Interviewer: The target is a FadR family transcriptional regulator from Nordella sp. HKS 07.

Target sequence: MRQVSERTARKSKVKLQAIAGALQPVNAGVAQSVVEQILDLVRTGMLRSGDRLPSERELIEILNISRPSLREAIRALSTLGVVETHHGGGGLCHRP

Starting minibinder: MSREELLREAKRLAEEVFRIVMRPGPPDYDAILRRHRRAHRIYRELGETEKARRYLRYIRRTERAIEEPPGAPPPDEGEVFDDLAEYLQ

This is the structural model for those sequences.
Amino acid sequence: MRQVSERTARKSKVKLQAIAGALQPVNAGVAQSVVEQILDLVRTGMLRSGDRLPSERELIEILNISRPSLREAIRALSTLGVVETHHGGGGLCHRP
Amino acid sequence: MSREELLREAKRLAEEVFRIVMRPGPPDYDAILRRHRRAHRIYRELGETEKARRYLRYIRRTERAIEEPPGAPPPDEGEVFDDLAEYLQ
Repeated sequence: MRQVSERTARKSKVKLQAIAGALQPVNAGVAQSVVEQILDLVRTGMLRSGDRLPSERELIEILNISRPSLREAIRALSTLGVVETHHGGGGLCHRP
Repeated sequence: MSREELLREAKRLAEEVFRIVMRPGPPDYDAILRRHRRAHRIYRELGETEKARRYLRYIRRTERAIEEPPGAPPPDEGEVFDDLAEYLQ
């Protein structure tokens, strides 16, 4: 069990880095919104059930957006069941 | 309405919600809520208990989004994604 948990945590970290690397800043040259980018990751299979998103701090930096804008995007995604709050500081998870 | 027609309608409603969410700017949460409620009724009628429970969660999240002030802090740092892939089947 311990080895399986460690392997799962390592895979989650690698997947988290891949997800973070696929996101682009939201600026004048990039028309795609935060919501659109995350939904595209789901559509292509990059983001799947059980996957984690980067933290709020990381997402703000990666996407180059304000915290209120990110929170608005998270609220929209939660109404679709794409994002679910998970407390305990373990990061963002995608649950089935 | 036949079972097949109800399933098509539920999928159409989900597609409409995607379009609402994909629009620039804050989503029309009331329009999202109405569509989630209609889809919930459909899945209840079809006996799709798991889908109906999921739509009840989506309804609650949408009601929360309507009630929360813009820019409210998140309840937690950790967040979990859900079941979107099932919409696309």

All structures and binding effects here come from computation, not measurement.

What happens with binder Ile32 to Tyr, in the second helix, where the isoleucine only grazes target Thr79?

Designer: Predicted binding is greatly reduced, and the variant cannot be placed on the target with confidence. A bulky aromatic ring may not fit there. The starting design remains the baseline.

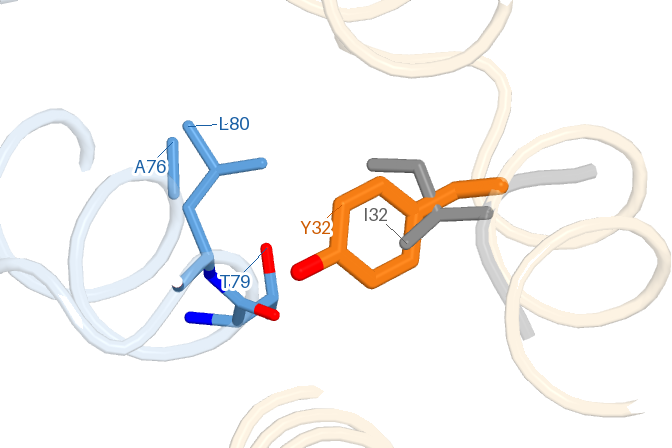
Binder Ile32 to Tyr overlaid on the earlier pose, with the old side chain gray, the new one orange, and target Ala76, Thr79 and Leu80 blue. The close-ups each come from a single predicted structure, whose polar contacts are dashed; some don't hold up in repeat predictions, and the text doesn't count them.

Interviewer: What about Tyr29 to Gln with Gly78 to Leu? Tyr29, in the binder's second helix, hydrogen-bonds to target Glu72 and Ala76 and rests against Thr79. Gly78, in the binder's strand, pairs with the backbone of target His86.

Designer: This variant is expected to be a much weaker binder, and no reliable pose emerges. Losing the tyrosine's contacts, crowding by leucine, or both could be responsible.

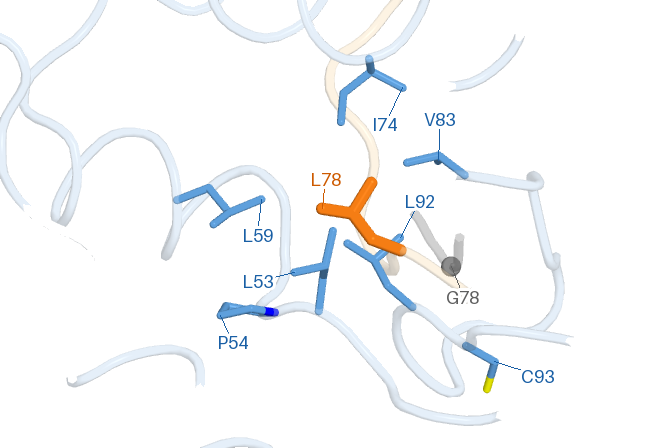
Binder Gly78 to Leu overlaid on the earlier pose, near target Leu53, Ile74 and Val83.

Interviewer: And binder Gly78 to Val alone, at that same contact with target His86?

Designer: Predicted binding is greatly improved. The pose shifts, and Val78 pairs with the backbone of target Leu53 while nestling against Leu53, Ile74 and Val83. Valine suits strands, and its compact hydrophobic side chain probably anchors this one. Elsewhere, the binder gains backbone hydrogen bonds to target Gln32 and loses some to Arg75. This becomes the baseline.

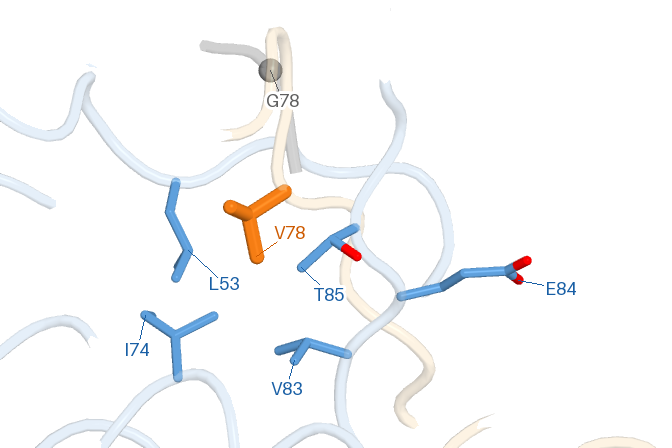
Binder Gly78 to Val, with the old binder overlaid on the new pose, near target Leu53, Ile74 and Val83.

Interviewer: Binder Glu68, in a loop, forms a salt bridge with target Arg75. What does Glu68 to Asn do?

Designer: It is predicted to impair binding. Asn68 hardly reaches that arginine, and binder Asp82 loses contacts with target Arg48 and Ser49. Removing the charge pair is a plausible cause.

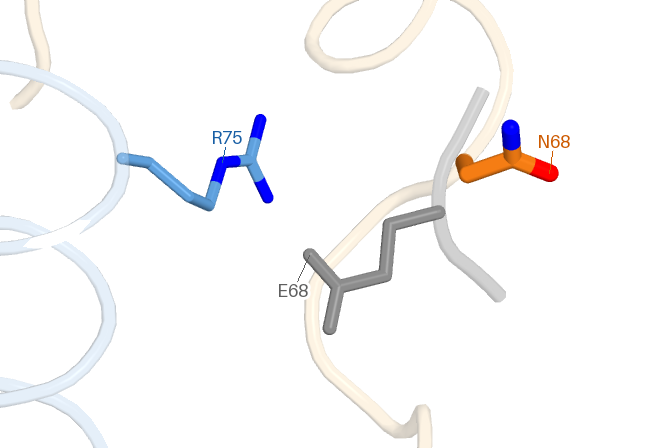
Binder Glu68 to Asn beside target Arg75.

Interviewer: Next is Ile32 to Ser with Asp82 to Leu. Ile32 brushes target Thr79, while Asp82, in the loop after the binder's strand, touches target Arg48 and hydrogen-bonds to Ser49.

Designer: The pair is predicted to bind far more weakly. Ser32 stays marginal. Leu82 reaches target Val42 and Val82 but cannot make aspartate's side-chain hydrogen bonds to Ser49. That loss may matter, or serine may loosen the binder's helical packing.

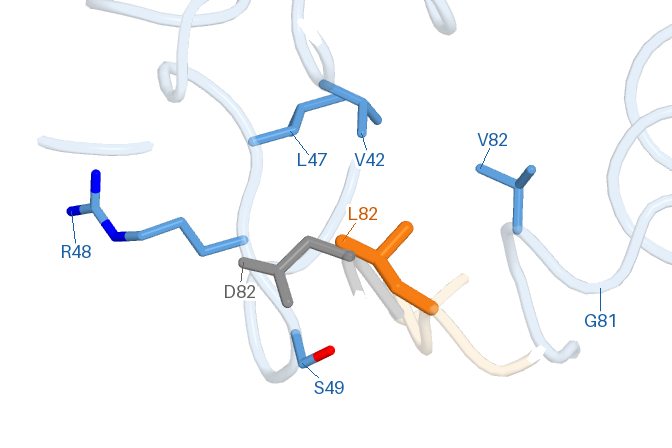
Binder Asp82 to Leu among target Val42, Arg48, Ser49 and Val82.

Interviewer: How about Arg61 to Asn with Pro75 to Glu? Arg61, in the binder's third helix, touches target Ser78 and forms a salt bridge with Glu84. The binder's loop residue Pro75 lies against target Thr85 and His87.

Designer: This variant outperforms the baseline in silico. Asn61 hydrogen-bonds to target Glu84 and the Ser78 backbone, and binder Arg57 gains contacts with target Gly81 and Glu84. Glu75 still touches target Thr85 but sits near the like-charged Glu56. The new polar network may explain the gain, though neither substitution is isolated. Both join Val78 in the baseline.

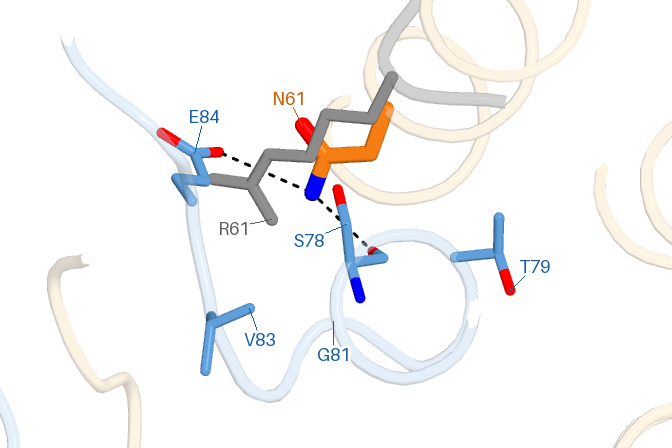
Binder Arg61 to Asn near target Ser78, Gly81 and Glu84.

Interviewer: Then Ala65 to Val with Phe81 to Ser? In the binder's third helix, Ala65's backbone bonds to target Arg75. Phe81, just past the strand, pairs with the backbone of target Val82 and lies along Val82, Val83 and Glu84.

Designer: Predicted binding is essentially unchanged. Val65 adds packing against target Arg75 and Thr79, while Ser81 keeps the backbone pairing and bonds to target Ser49 but lacks the ring's packing. Gains and losses may cancel, and neither substitution is kept.

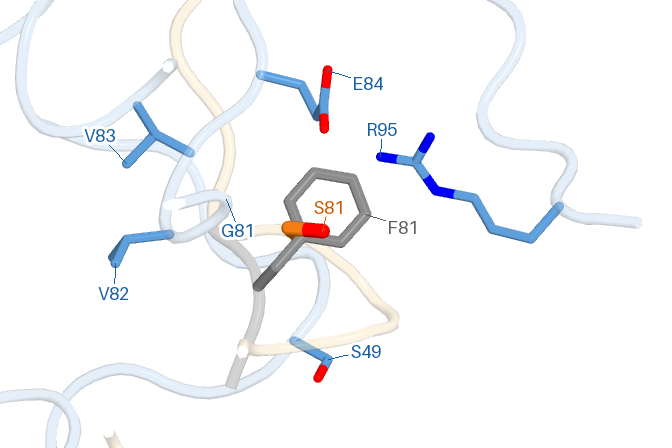
Binder Phe81 to Ser near target Ser49, Val82, Val83 and Glu84.

Interviewer: What of Glu68 to Asp with Ala72 to Ser, both in a binder loop? In this baseline Glu68 only skims target Arg75, and Ala72's backbone bonds to target Arg71.

Designer: The variant performs about the same in silico, so the baseline stays. Both new residues make only faint contact with those arginines, suggesting that the lost backbone bond contributes little.

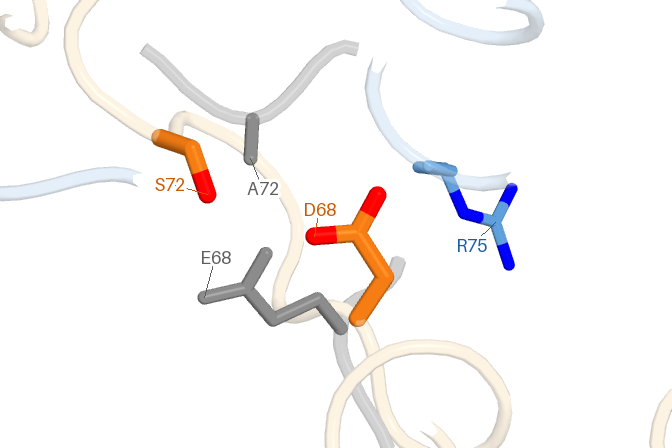
Binder Ala72 to Ser and Glu68 to Asp, with target Arg75.

Interviewer: And His36 to Asn with Pro74 to Asn? His36, in the binder's second helix, hydrogen-bonds to the backbone of target Thr79. Loop residue Pro74 grazes target Glu56 and Arg71.

Designer: Predicted binding is reduced. The shorter Asn36 loses the hydrogen bond, Asn74 remains peripheral, and binder Asp76 loses its backbone pairing with target His86. Either the missing histidine bond or a floppier loop without proline could account for it.

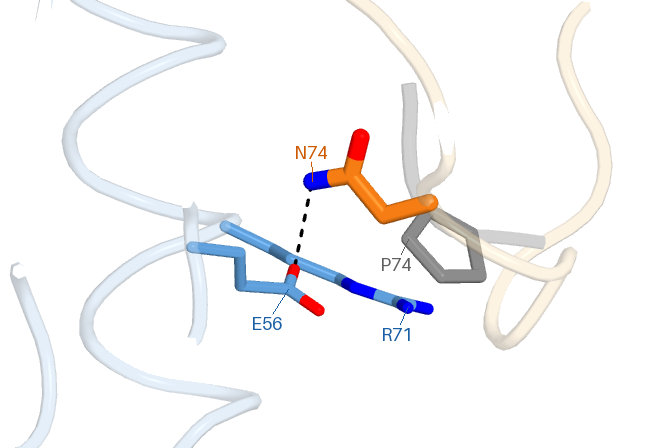
Binder Pro74 to Asn near target Glu56 and Arg71.

Interviewer: Now Arg57 to Thr with Pro70 to Thr. Arg57, in the binder's third helix, bonds to the backbone of target Gly81 and forms a salt bridge with Glu84. Loop residue Pro70 lightly touches target Arg75.

Designer: This is expected to be a weaker binder. Thr57 scarcely reaches target Glu84, and Thr70 adds no firm contact. Threonine probably lacks the length and charge useful at position 57, although the proline's loss may contribute.

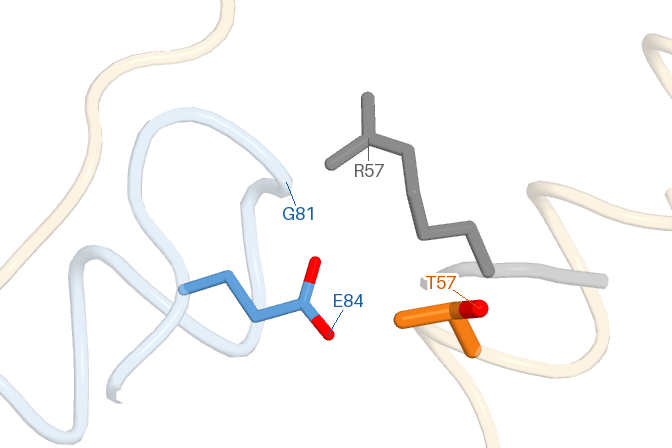
Binder Arg57 to Thr beside target Gly81 and Glu84.

Interviewer: What about the binder loop substitutions Glu75 to Asp and Leu84 to Ile? Glu75 lies against target Thr85 near Glu56, and Leu84 against target Val42 and Val82.

Designer: They leave predicted binding about where it is. Asp75 only brushes target His86, and Ile84 contacts target Gly81 and Val82. Both sites seem to tolerate similar side chains, and the baseline stands.

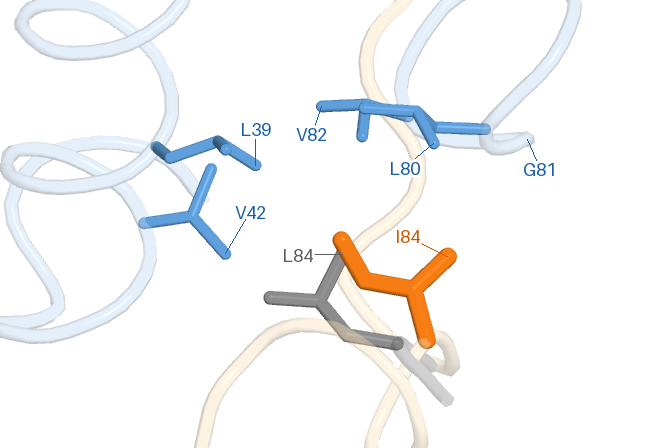
Binder Leu84 to Ile near target Val42, Gly81 and Val82.

Interviewer: And Arg60 to Leu with Glu79 to Ala? Arg60, in the binder's third helix, forms a salt bridge with target Glu84. Strand residue Glu79 pairs with that same residue's backbone, touches target Gly50 and Arg52, and hydrogen-bonds to His86.

Designer: The variant underperforms in silico. Leu60 has no stable contact with the target, and Ala79 keeps only the backbone pairing. The lost polar side-chain contacts probably matter, but their shares cannot be separated.

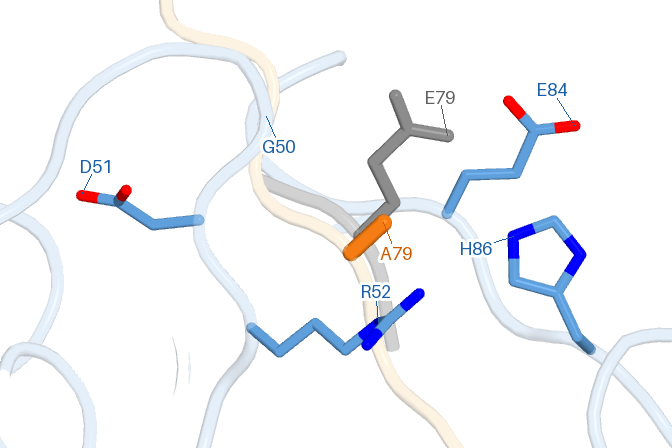
Binder Glu79 to Ala near target Gly50, Arg52, Glu84 and His86.

Interviewer: What does binder Phe81 to Ser do alone, where the ring lies along target Val82, Val83 and Glu84?

Designer: It is predicted to impair binding. Ser81 retains the backbone pairing and hydrogen-bonds to target Gly81, which apparently cannot replace the aromatic packing. This suggests that Val65 compensates for the loss in the earlier pair.

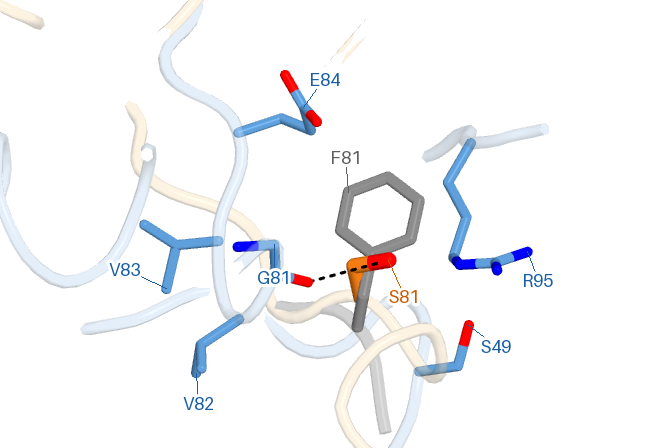
Binder Phe81 to Ser beside target Gly81, Val82, Val83 and Glu84.

Interviewer: How does binder Arg57 to Asn fare, given the arginine's bonds to target Gly81 and Glu84?

Designer: The variant is predicted to bind more weakly. Asn57 makes neither bond, and binder Asn61 loses its packing against target Glu84. As with threonine, a short neutral side chain seems unable to do arginine's job, and here the substitution is isolated.

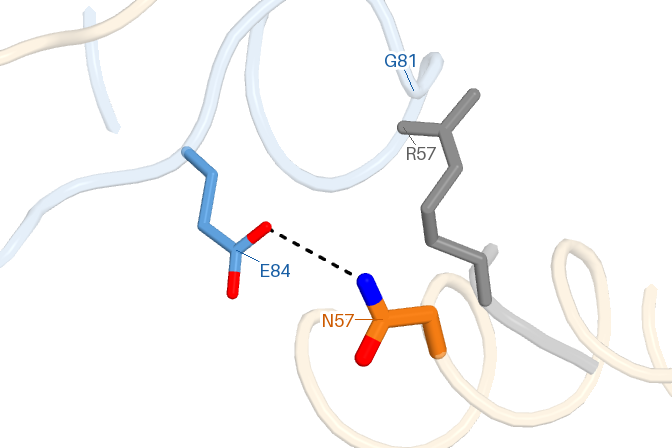
Binder Arg57 to Asn beside target Gly81 and Glu84.

Interviewer: Next, Phe18 to Ala with Tyr29 to Trp. Phe18, in the binder's first helix, sits against target Leu39 and Leu80, and Tyr29 now rests on target Arg75 and Thr79.

Designer: Predicted binding is sharply reduced. Ala18 hardly reaches target Leu80 and loses Leu39, whereas Trp29 keeps the tyrosine's partners. Uncovering the hydrophobic leucines is the likelier cause, but tryptophan's bulk cannot be excluded.

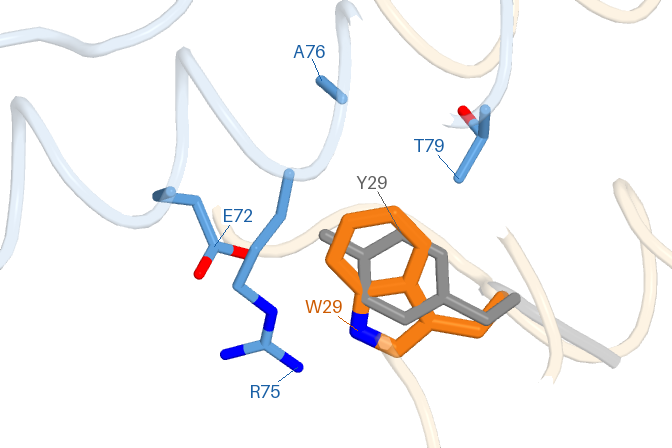
Binder Tyr29 to Trp near target Glu72, Arg75, Ala76 and Thr79.

Interviewer: What about binder Ala65 to Glu with Glu68 to Ile? Ala65's backbone bonds to target Arg75, which Glu68 just grazes.

Designer: This variant underperforms the baseline in silico. Glu65 gains a salt bridge with target Arg75 and a hydrogen bond to Ser78, and Ile68's backbone bonds to that arginine too. Binder Tyr29 loses its packing there, but the contacts do not readily explain the result.

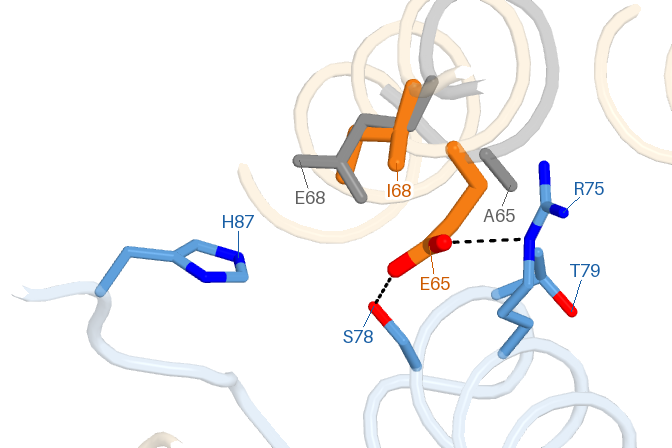
Binder Ala65 to Glu and Glu68 to Ile near target Arg75, Ser78 and Thr79.

Interviewer: And Val80 to Glu, in the binder's strand? The valine touches target Leu47, Arg48, Asp51 and Leu53, and pairs with the backbones of Gly50 and Asp51.

Designer: That is expected to be a far weaker binder. The pose shifts, and Glu80 is left with glancing contacts and no backbone pairing. A charged group is probably costly to bury beside the target's leucines and its acidic Asp51.

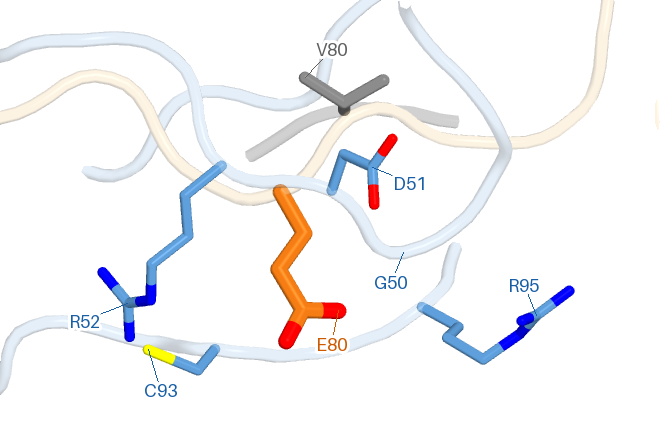
Binder Val80 to Glu, with the old binder overlaid on the new pose, near target Gly50, Asp51 and Arg52.

Interviewer: How about binder Glu75 to Ala with Leu84 to Phe? Again, Glu75 lies by target Thr85 and Glu56, and Leu84 by target Val42 and Val82.

Designer: There is no appreciable change in predicted binding, and neither is kept. Ala75 still touches target Thr85 without the like-charge pairing, Phe84 moves onto target Leu80, and binder Glu68 gains salt bridges with target Arg71 and Arg75. Binder position 75 apparently does not need a charge.

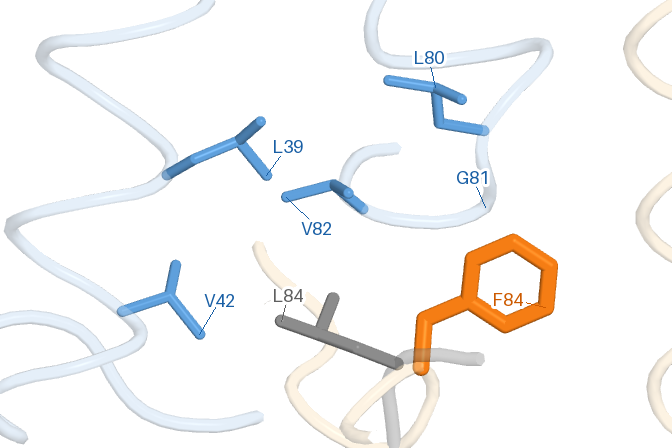
Binder Leu84 to Phe near target Val42, Leu80 and Val82.

Interviewer: What does Leu88 to Val do in the binder's tail, where the backbone bonds to target Arg43?

Designer: Predicted binding is about the same, and the baseline stays. Val88 only brushes that arginine, so this contact is probably minor.

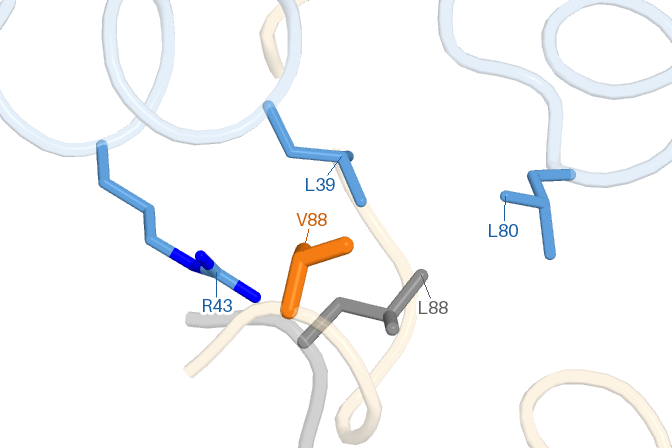
Binder Leu88 to Val near target Leu39, Arg43 and Leu80.

Interviewer: Which design comes out best overall?

Designer: The one carrying Gly78 to Val, Arg61 to Asn and Pro75 to Glu. It is predicted to bind much more tightly than the starting design, with a confidently modelled interface.

Final sequence: MSREELLREAKRLAEEVFRIVMRPGPPDYDAILRRHRRAHRIYRELGETEKARRYLRYIRNTERAIEEPPGAPPEDEVEVFDDLAEYLQ

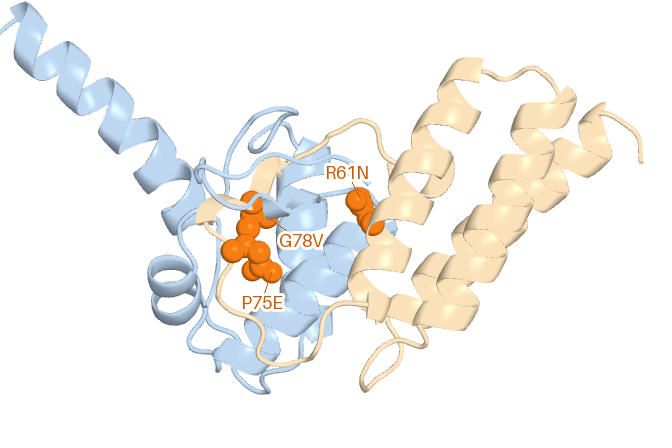
The final complex, with the target pale blue, the binder pale orange, and side chains that differ from the start as orange spheres.

Interviewer: So what does this target want from a binder?

Designer: The predictions favor a strand that pairs with the target's backbone and is anchored by hydrophobic side chains. Binder Val78 meets target Leu53, Ile74 and Val83, binder Val80 meets target Leu47 and Leu53, and binder Phe81 lays its ring along target Val82 to Glu84.

They also favor polar partners around target Glu84: long, positive Arg57 and Arg60, with hydrogen-bonding Asn61. Of these, only Arg57 is varied alone. Paired substitutions further suggest keeping a large hydrophobic residue at binder position 18, over target Leu39 and Leu80, and hydrogen-bonding side chains at binder positions 36, 79 and 82. Binder positions 72, 75, 84 and 88 look more tolerant.

On the binder, the predictions argue against tyrosine at 32, a negative charge at 80, short neutral residues at 57, and removing the ring at 81 without compensation. Extra contacts around target Arg75 do not by themselves ensure tighter predicted binding.